The starting design is a nanobody against Tail protein E, modelled with its three CDR loops and part of its framework resting on a largely helical surface of the target. All structures and binding effects described here are computed, not measured.

Target sequence: MKKVTLKQGILRGEKRITEIEVRKPLTKQLRGTNLTSLMQLSVDEWCIVLPRITTPKLDKADFATMSAADLLKLSGKALDLMSEDFDEADEEDSEEQGKGEILA

Starting nanobody sequence: QVQLQESGGGLVQAGGSLRLSCAASGTLKNIIYRGWYRQAPGKEREFVAAIFSDGRILYADSVKGRFTISRDNAKNTVYLQMNSLKPEDTAVYYCAVLIANDDDGSSTSYWGQGTQVTVSS

Backbone model:
Amino acid sequence: MKKVTLKQGILRGEKRITEIEVRKPLTKQLRGTNLTSLMQLSVDEWCIVLPRITTPKLDKADFATMSAADLLKLSGKALDLMSEDFDEADEEDSEEQGKGEILA
Amino acid sequence: QVQLQESGGGLVQAGGSLRLSCAASGTLKNIIYRGWYRQAPGKEREFVAAIFSDGRILYADSVKGRFTISRDNAKNTVYLQMNSLKPEDTAVYYCAVLIANDDDGSSTSYWGQGTQVTVSS
Repeated sequence: MKKVTLKQGILRGEKRITEIEVRKPLTKQLRGTNLTSLMQLSVDEWCIVLPRITTPKLDKADFATMSAADLLKLSGKALDLMSEDFDEADEEDSEEQGKGEILA
Repeated sequence: QVQLQESGGGLVQAGGSLRLSCAASGTLKNIIYRGWYRQAPGKEREFVAAIFSDGRILYADSVKGRFTISRDNAKNTVYLQMNSLKPEDTAVYYCAVLIANDDDGSSTSYWGQGTQVTVSS
């Protein structure tokens, strides 16, 4: 789960919310869509997936007024989460510190 | 503007290998990902592989384990190593780049002209 900071944000009552938590979409959250369309940032397909993987939950009213920039931030983060299953990237960083000195 | 040029396509027997290259010219900034799509005769274009700006990689299930995407940032080039090729991999392969525009954060896609890959049985 990762946070996305929106530029425009969404409205909830009088409050403008700019921080959205995005979860990794699983097979269930991707039903009714296809990866090819999602990778091309199909608005229709992301409007299906994003409500299933966001907190607060996005709805139709949010998408009706959402800026292109905010949609890109949300969909881009979701794609990033899909690209990394079980790779343990943070352990990779700890082993390759990039020091000029070789200790291990 | 960005121009993309693919190379490395051709005819190969099943089980063989090919390596595609995609050189980019022009200014590339705010890259979301670079990658490959393919379109077989009579079918819709489908996603194959992408490498994101931070180096993370995503593959379509149909090519995972057989295809490897990589990049050379100094040459502004992305590669697709295709091993264990099957007749089902026969398609025109397109290089693609997705960027985030500076002004409003919208995105722009750039596409190459495509290179033919034909895998004979």

Numbering is sequential along each chain and follows no antibody scheme. In the binder's framework, Tyr37, Phe47 and Trp111 together cover target Leu35, Thr36, Met39 and Gln40. CDR1 places Ile32 against target Leu72 and Tyr33 against Met39, while Leu98 of CDR3 meets target Leu41. In CDR2, Phe52 rests on target Leu79 and Ser83, Leu58 lies alongside, and Asp54 and Arg56 face target Asp80.

Step 1 is L58T, at a CDR2 leucine that spans target Met39, Met82 and Ser83. The mutation appears highly detrimental to predicted binding, and the starting design is retained. The variant cannot be reliably placed on the target. Threonine is probably too short and polar to bridge the two methionines.

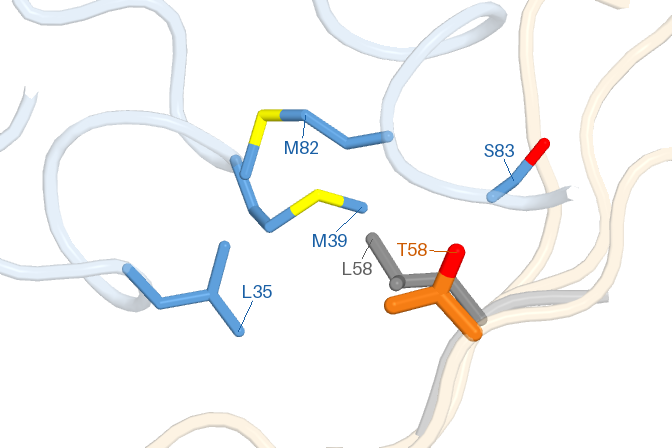
L58T, overlaid on the earlier pose, is shown with target Leu35, Met39, Met82 and Ser83, with the old side chain gray, the new one orange and target residues blue. Only one of the repeated predictions is pictured each time, with dashes for its possible hydrogen bonds; the text goes by what most predictions agree on, which may be fewer bonds.

Step 2 is S53T, at a CDR2 serine with no stable target contact. Computed against the best design so far, the outcome is flat for binding, and the mutation is not kept. The pose shifts, but threonine also finds no partner, so its added methyl group presumably has little to contribute.

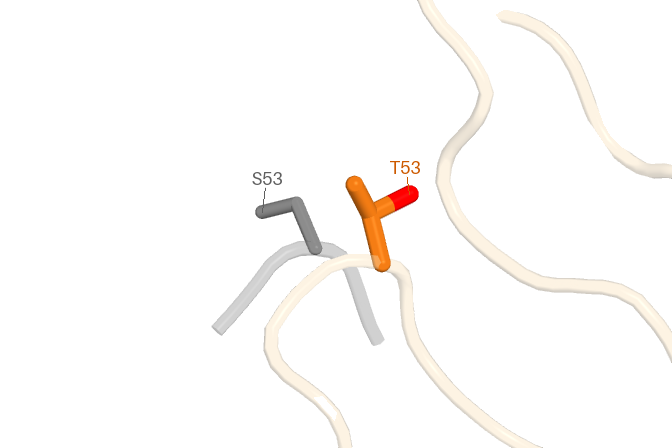
S53T is shown with no target residue close enough to draw.

Step 3 combines I32L, I57T and G105S. Ile32 rests on target Leu72, Ile57 in CDR2 grazes target Ser83, and Gly105 in CDR3 skims target Ala68, Ala69 and Leu72. In the model, this variant seems to bind far less strongly than the best design so far, and it is dropped. No dependable pose emerges, so contacts cannot identify the responsible mutation.

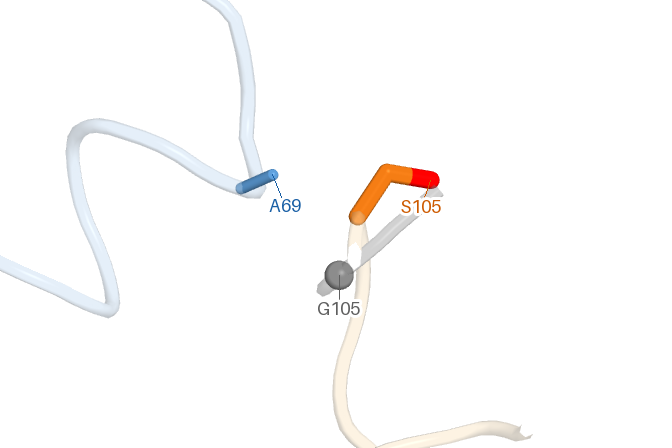
G105S, overlaid on the earlier pose, is shown with target Ala69.

Step 4 makes D54S, R56G and I57T in CDR2. Asp54 sits near the like charge of target Asp80. Arg56 forms a salt bridge with that aspartate and a hydrogen bond to its backbone, but also lies near positively charged target Lys2. Ile57 grazes target Ser83. The set appears beneficial to predicted binding and is carried forward. Ser54 now donates a hydrogen bond to target Asp80, while Gly56 and Thr57 touch the target only lightly. Relief of two charge repulsions, with the new hydrogen bond, may outweigh the lost salt bridge, although no mutation is isolated.

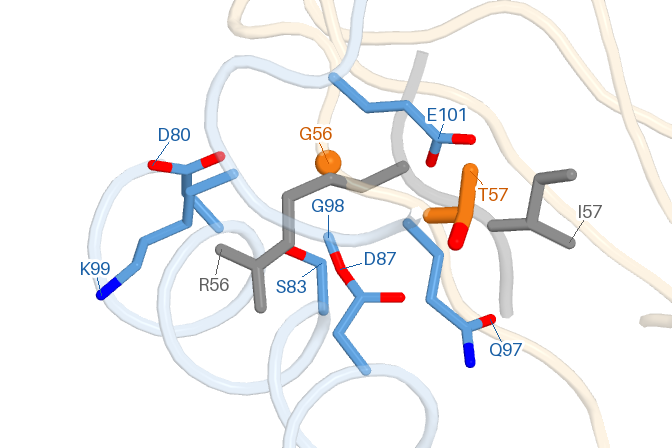
R56G and I57T are shown with target residues including Asp80, Ser83 and Asp87.

Step 5 pairs G56F with T57V. Both old residues brush target Ser83, and Thr57 also brushes target Glu84. Computed against the best design so far, the outcome is strongly negative for binding, and neither is kept. The model gives no trustworthy placement. Phenylalanine may not fit a loop shape that glycine allows, or the threonine hydroxyl may matter.

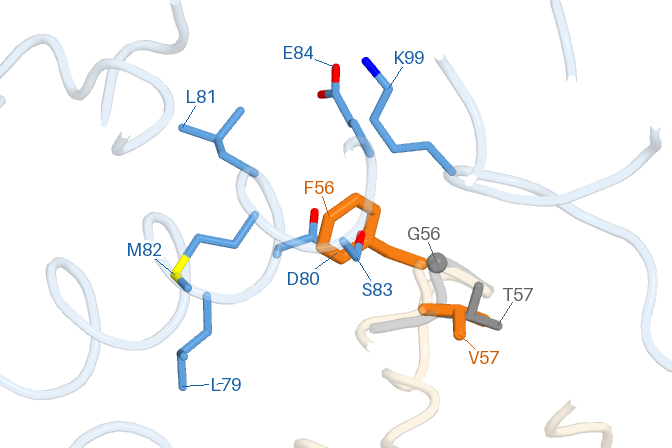
G56F and T57V, overlaid on the earlier pose, are shown with target Leu79 through Glu84 and Lys99.

Step 6 is Y59W, at a CDR2 tyrosine in marginal contact with target Leu35. It appears inconsequential for predicted binding and is left out. In a shifted pose, tryptophan only skims target Leu35 and Phe86, suggesting that the larger ring buries little extra surface.

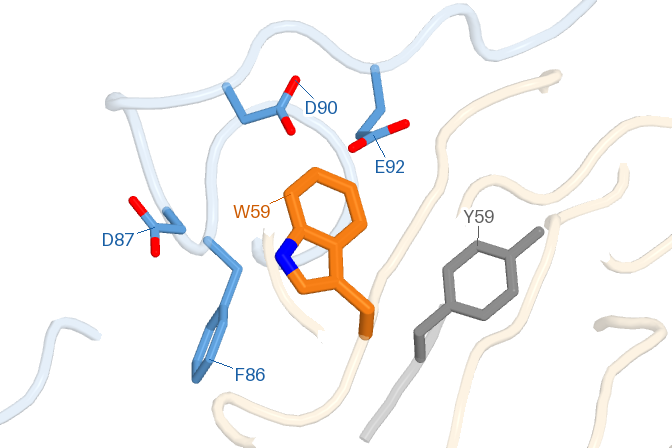
Y59W is shown with target Phe86, Asp87, Asp90 and Glu92.

Step 7 combines Y33Q, Y59L and L98V. Tyr33 lies against target Met39 and hydrogen bonds to its backbone, Tyr59 grazes target Leu35, and Leu98 rests on target Leu41. The modelled variant seems to bind less strongly than the best design so far and is dropped. Gln33 preserves the hydrogen bond without the packing, Leu59 has no lasting contact, and Val98 only just reaches the target. The shifted pose adds hydrogen bonds to target Gln40, but these apparently do not repay the lost hydrophobic contact.

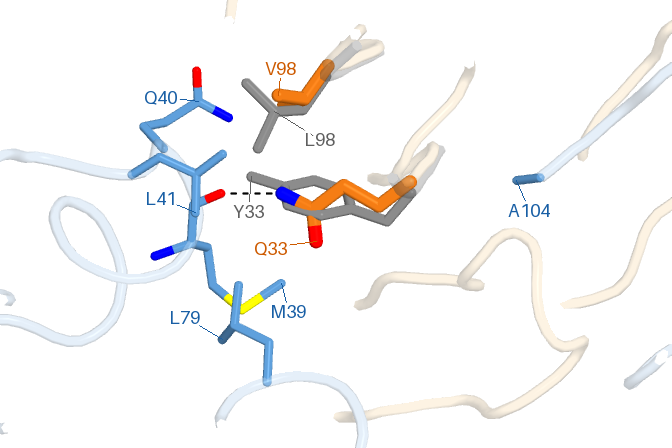
Y33Q and L98V are shown with target Met39, Gln40, Leu41 and Leu79, with the old binder overlaid on the new pose.

Step 8 pairs A50L in CDR2 with S106E in CDR3, where the old residues lightly touch target Met39 and Leu72, respectively. The computed outcome is strongly negative for binding relative to the best design so far, which stands. Leu50 presses on target Met39, Glu106 has no stable partner, and the pose shifts. Binder Phe47 loses its packing with target Met39, as does binder Leu58 with Met82, so the larger residue at position 50 may displace its neighbours.

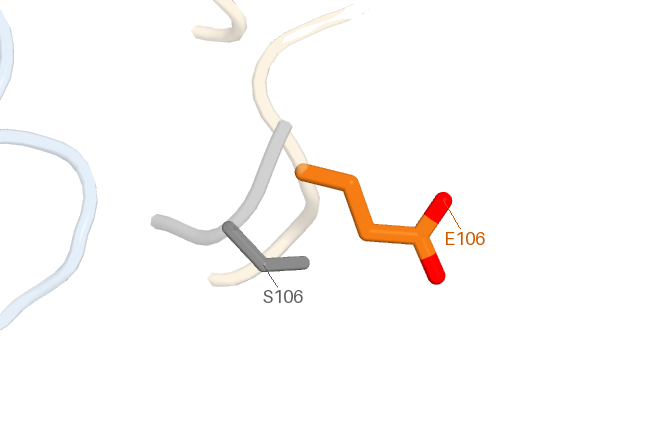
S106E is shown with no target residue within drawing range.

Step 9 makes S54R, L58I and L98Y. Ser54 hydrogen bonds to target Asp80, Leu58 spans target Met39, Met82 and Ser83, and Leu98 meets target Leu41. By prediction, the variant binds far less strongly than the best design so far, and it is discarded. It adopts a different pose, with Arg54 forming a salt bridge to target Glu84, Ile58 against target Leu35, Met39 and Phe86, and Tyr98 against target Leu41, Leu72 and Gly76. The rearrangement suggests that the new side chains together fit the earlier pose poorly.

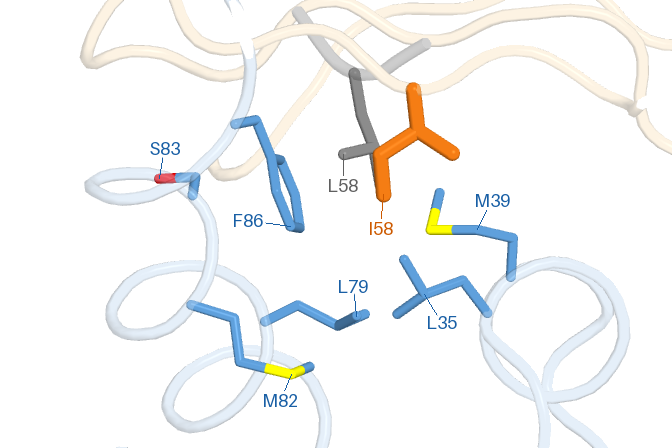
L58I is shown with target Leu35, Met39, Leu79, Met82, Ser83 and Phe86.

Step 10 pairs L98Y with S106Y in CDR3, where Leu98 rests on target Leu41 and Ser106 grazes target Leu72. The pair appears detrimental to predicted binding and is not kept. Tyr98 contacts target Gln40 and Leu41, while Tyr106 finds no stable partner. The pose shifts, gaining contacts through binder Ile32 and Ile51 but loosening Tyr37 from target Thr36 and Leu58 from target Met82. Tyrosine may be too bulky at position 98.

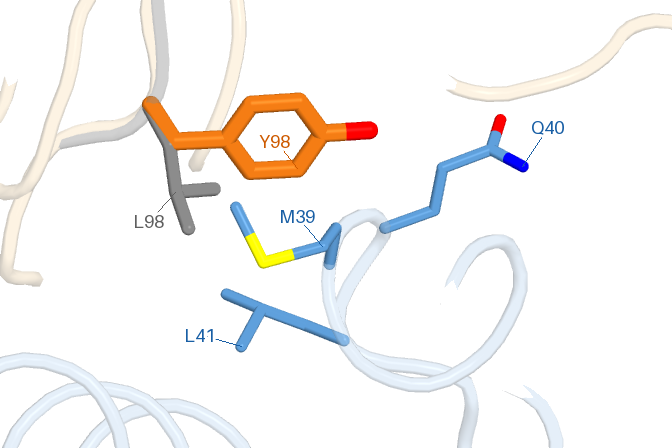
L98Y is shown with target Met39, Gln40 and Leu41, with the old binder overlaid on the new pose.

Step 11 is D102L, at a CDR3 aspartate with no persistent target contact. Computed against the best design so far, the outcome is positive for binding, and the mutation is carried forward. With a shift in pose, Leu102 settles against target Leu72. The likely benefit is that a nonpolar side chain covers hydrophobic surface that a carboxylate cannot favorably bury.

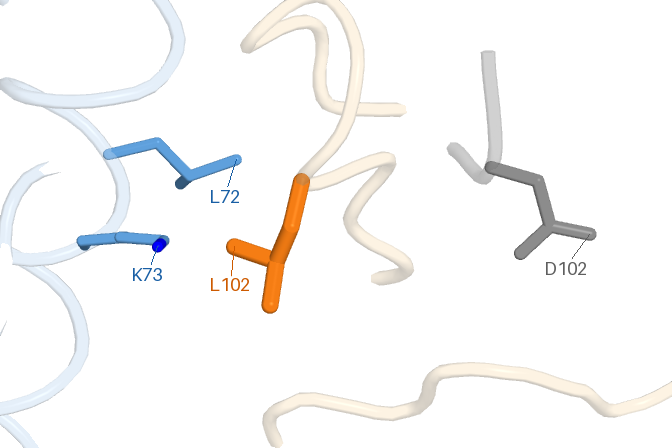
D102L is shown with target Leu72 and Lys73, with the old binder overlaid on the new pose.

Step 12 combines G26Y and R34G in CDR1 with S54A. Gly26 grazes target Ala104, Arg34 has no stable target contact, and Ser54 hydrogen bonds to target Asp80. The modelled variant seems to bind far less strongly than the best design so far and is dropped. Its placement is uncertain. Alanine lacks the serine hydroxyl, and removing one glycine while adding another could disturb CDR1, but these effects cannot be separated.

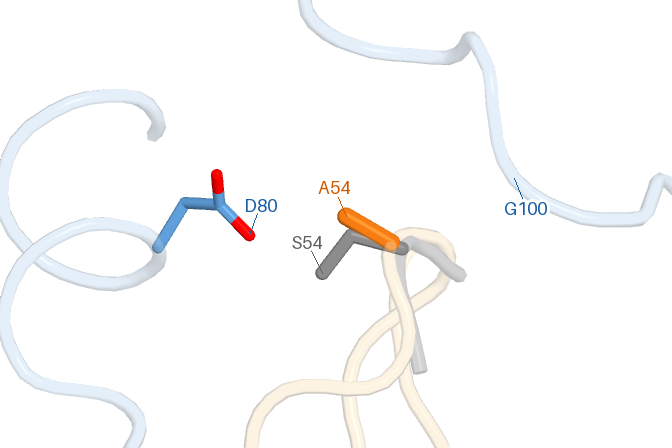
S54A, overlaid on the earlier pose, is shown with target Asp80 and Gly100.

Step 13 makes L102P, D103G and G105E in CDR3. Leu102 covers target Leu72, Asp103 brushes target Ala69, and Gly105 skims target Ala68, Ala69 and Leu72. The set appears detrimental to predicted binding and is left out. In the shifted pose, Glu105 lies against both target alanines, but Pro102 and Gly103 make no lasting contact, and binder Ala100 loses its hold on target Leu72. Uncovering that leucine plausibly explains the decline.

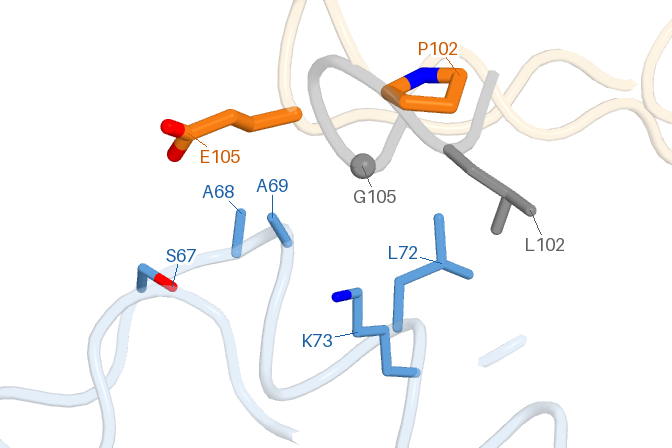
G105E and L102P are shown with target Ser67, Ala68, Ala69, Leu72 and Lys73.

Step 14 is A100V, at the CDR3 alanine seated against target Leu72. Computed against the best design so far, the outcome is negative for binding, so alanine stays. Valine only grazes target Leu41, Leu72 and Gly76. The pose shifts and, despite some new contacts, Ser54 loses its hydrogen bond to target Asp80, Thr57 its backbone hydrogen bond with target Glu84, and Leu58 its packing with target Met82. The branched side chain probably needs more room than this site offers.

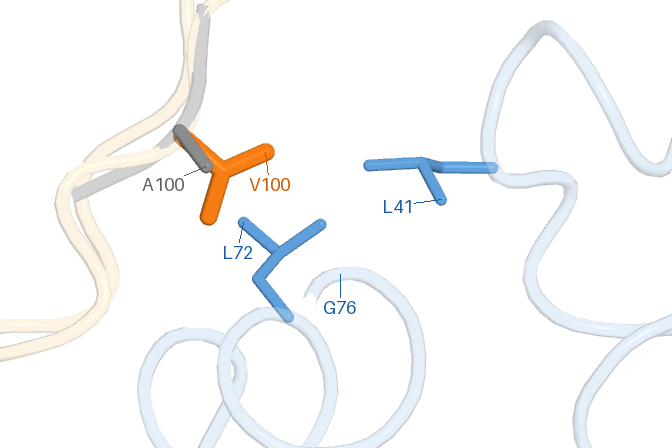
A100V is shown with target Leu41, Leu72 and Gly76, with the old binder overlaid on the new pose.

Step 15 combines G26N, F52H and N101F. Gly26 and CDR3 Asn101 lightly touch target Ala104 and Leu72, respectively, while Phe52 lies against target Met39, Leu79, Asp80 and Ser83. The variant is predicted to bind far less strongly than the best design so far and is discarded. No reliable pose results. A smaller, polar histidine may suit the partly hydrophobic site poorly, though the other mutations could contribute.

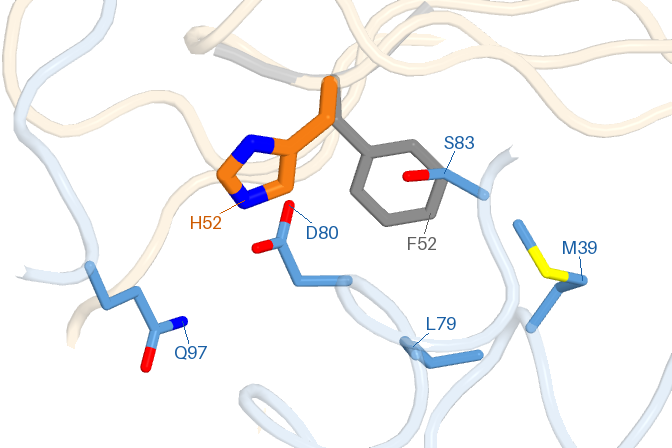
F52H, overlaid on the earlier pose, is shown with target Met39, Leu79, Asp80, Ser83 and Gln97.

Step 16 is D104S, at a CDR3 aspartate that brushes target Ala68 and Ala69. It appears inconsequential for predicted binding and is not adopted. Serine makes the same light contacts, suggesting that charge matters little at this edge of the interface.

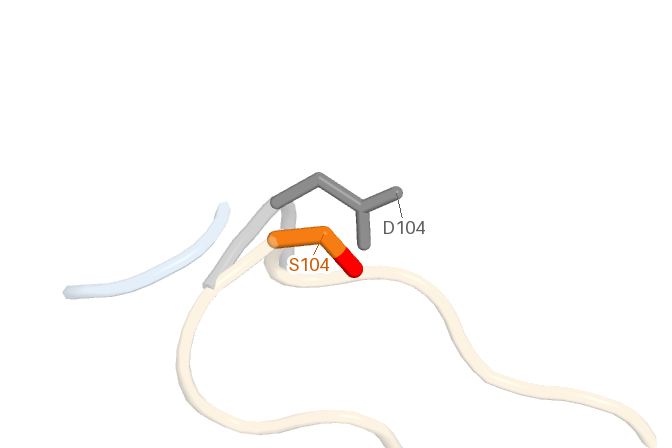
D104S is shown with no target residue near enough to draw.

Step 17 pairs I32F in CDR1 with S107V in CDR3. Ile32 by now has no stable target contact, and Ser107 only grazes target Leu41. Computed against the best design so far, the outcome is positive for binding, and both are carried forward. Phe32 lies across target Leu41, Gly76 and Leu79, and Val107 bridges target Leu41 and Leu72. The shifted pose also brings Leu98 against target Gln40 and Leu102 against target Lys73. The pair likely fills out one hydrophobic patch, where the target's glycine leaves room for a ring, but the individual contributions are unknown.

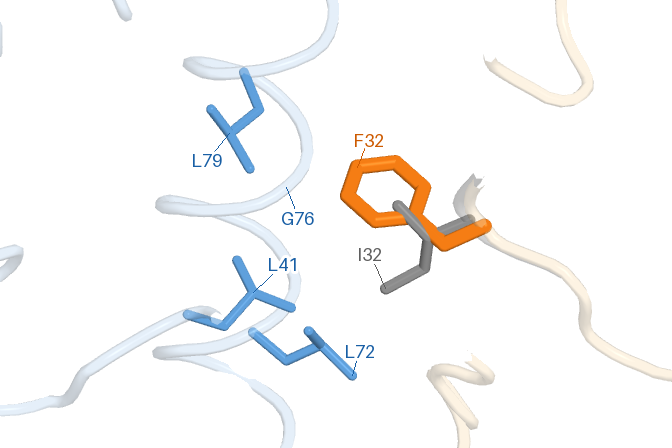
I32F is shown with target Leu41, Leu72, Gly76 and Leu79.

Step 18 makes F32M, Y33A and F52Y. Phe32 covers target Leu41, Gly76 and Leu79, Tyr33 holds target Met39 by packing and a hydrogen bond, and Phe52 meets target Met39, Leu79 and Ser83. The modelled variant seems to bind far less strongly than the best design so far and is dropped. It cannot be placed with confidence. Removing two rings and adding a hydroxyl to a third probably disrupts the central packing.

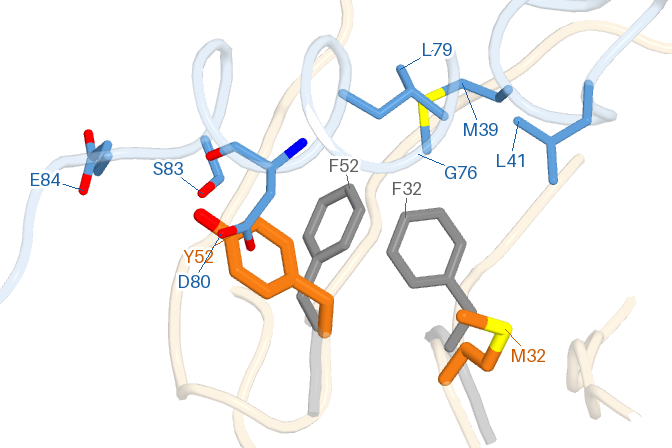
F52Y and F32M, overlaid on the earlier pose, are shown with target residues including Met39, Leu41, Gly76, Leu79 and Ser83.

The best design overall is that of step 17, carrying I32F, D54S, R56G, I57T, D102L and S107V. It is predicted to bind far better than the starting design, with a confidently modelled interface.

Final nanobody sequence: QVQLQESGGGLVQAGGSLRLSCAASGTLKNIFYRGWYRQAPGKEREFVAAIFSSGGTLYADSVKGRFTISRDNAKNTVYLQMNSLKPEDTAVYYCAVLIANLDDGSVTSYWGQGTQVTVSS

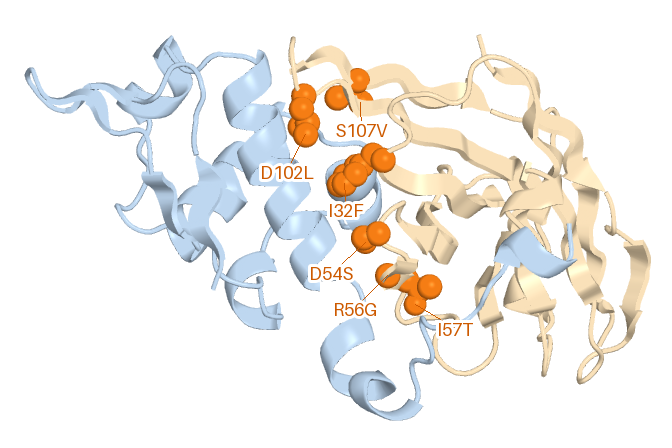
The whole final complex is shown with the target pale blue, the binder pale orange and side chains that differ from the start as orange spheres.

Against this target, the predictions favor close hydrophobic coverage of two adjoining patches. Around target Met39, the binder uses aromatic residues at positions 33, 47 and 52 and leucine at 58, with Tyr37 covering target Thr36 and Gln40, although Tyr37 and Phe47 are untested by mutation. Over target Leu41, Leu72, Gly76 and Leu79, the favored set is a ring at 32, leucines at 98 and 102, a small alanine at 100 and valine at 107. Beside acidic target Asp80 and Glu84, the models prefer small, uncharged CDR2 residues, with Ser54 and the Thr57 backbone supplying hydrogen bonds and glycine at 56.

Single mutations argue against a short polar residue at binder position 58 and added bulk at 100, and predict no gain from the substitutions tried alone at 53, 59 and 104. Less certainly, because the mutations come in groups, the predictions also disfavor large residues at 50 and 56, replacing Leu98 with valine or tyrosine, and altering the rings at 32, 33 and 52.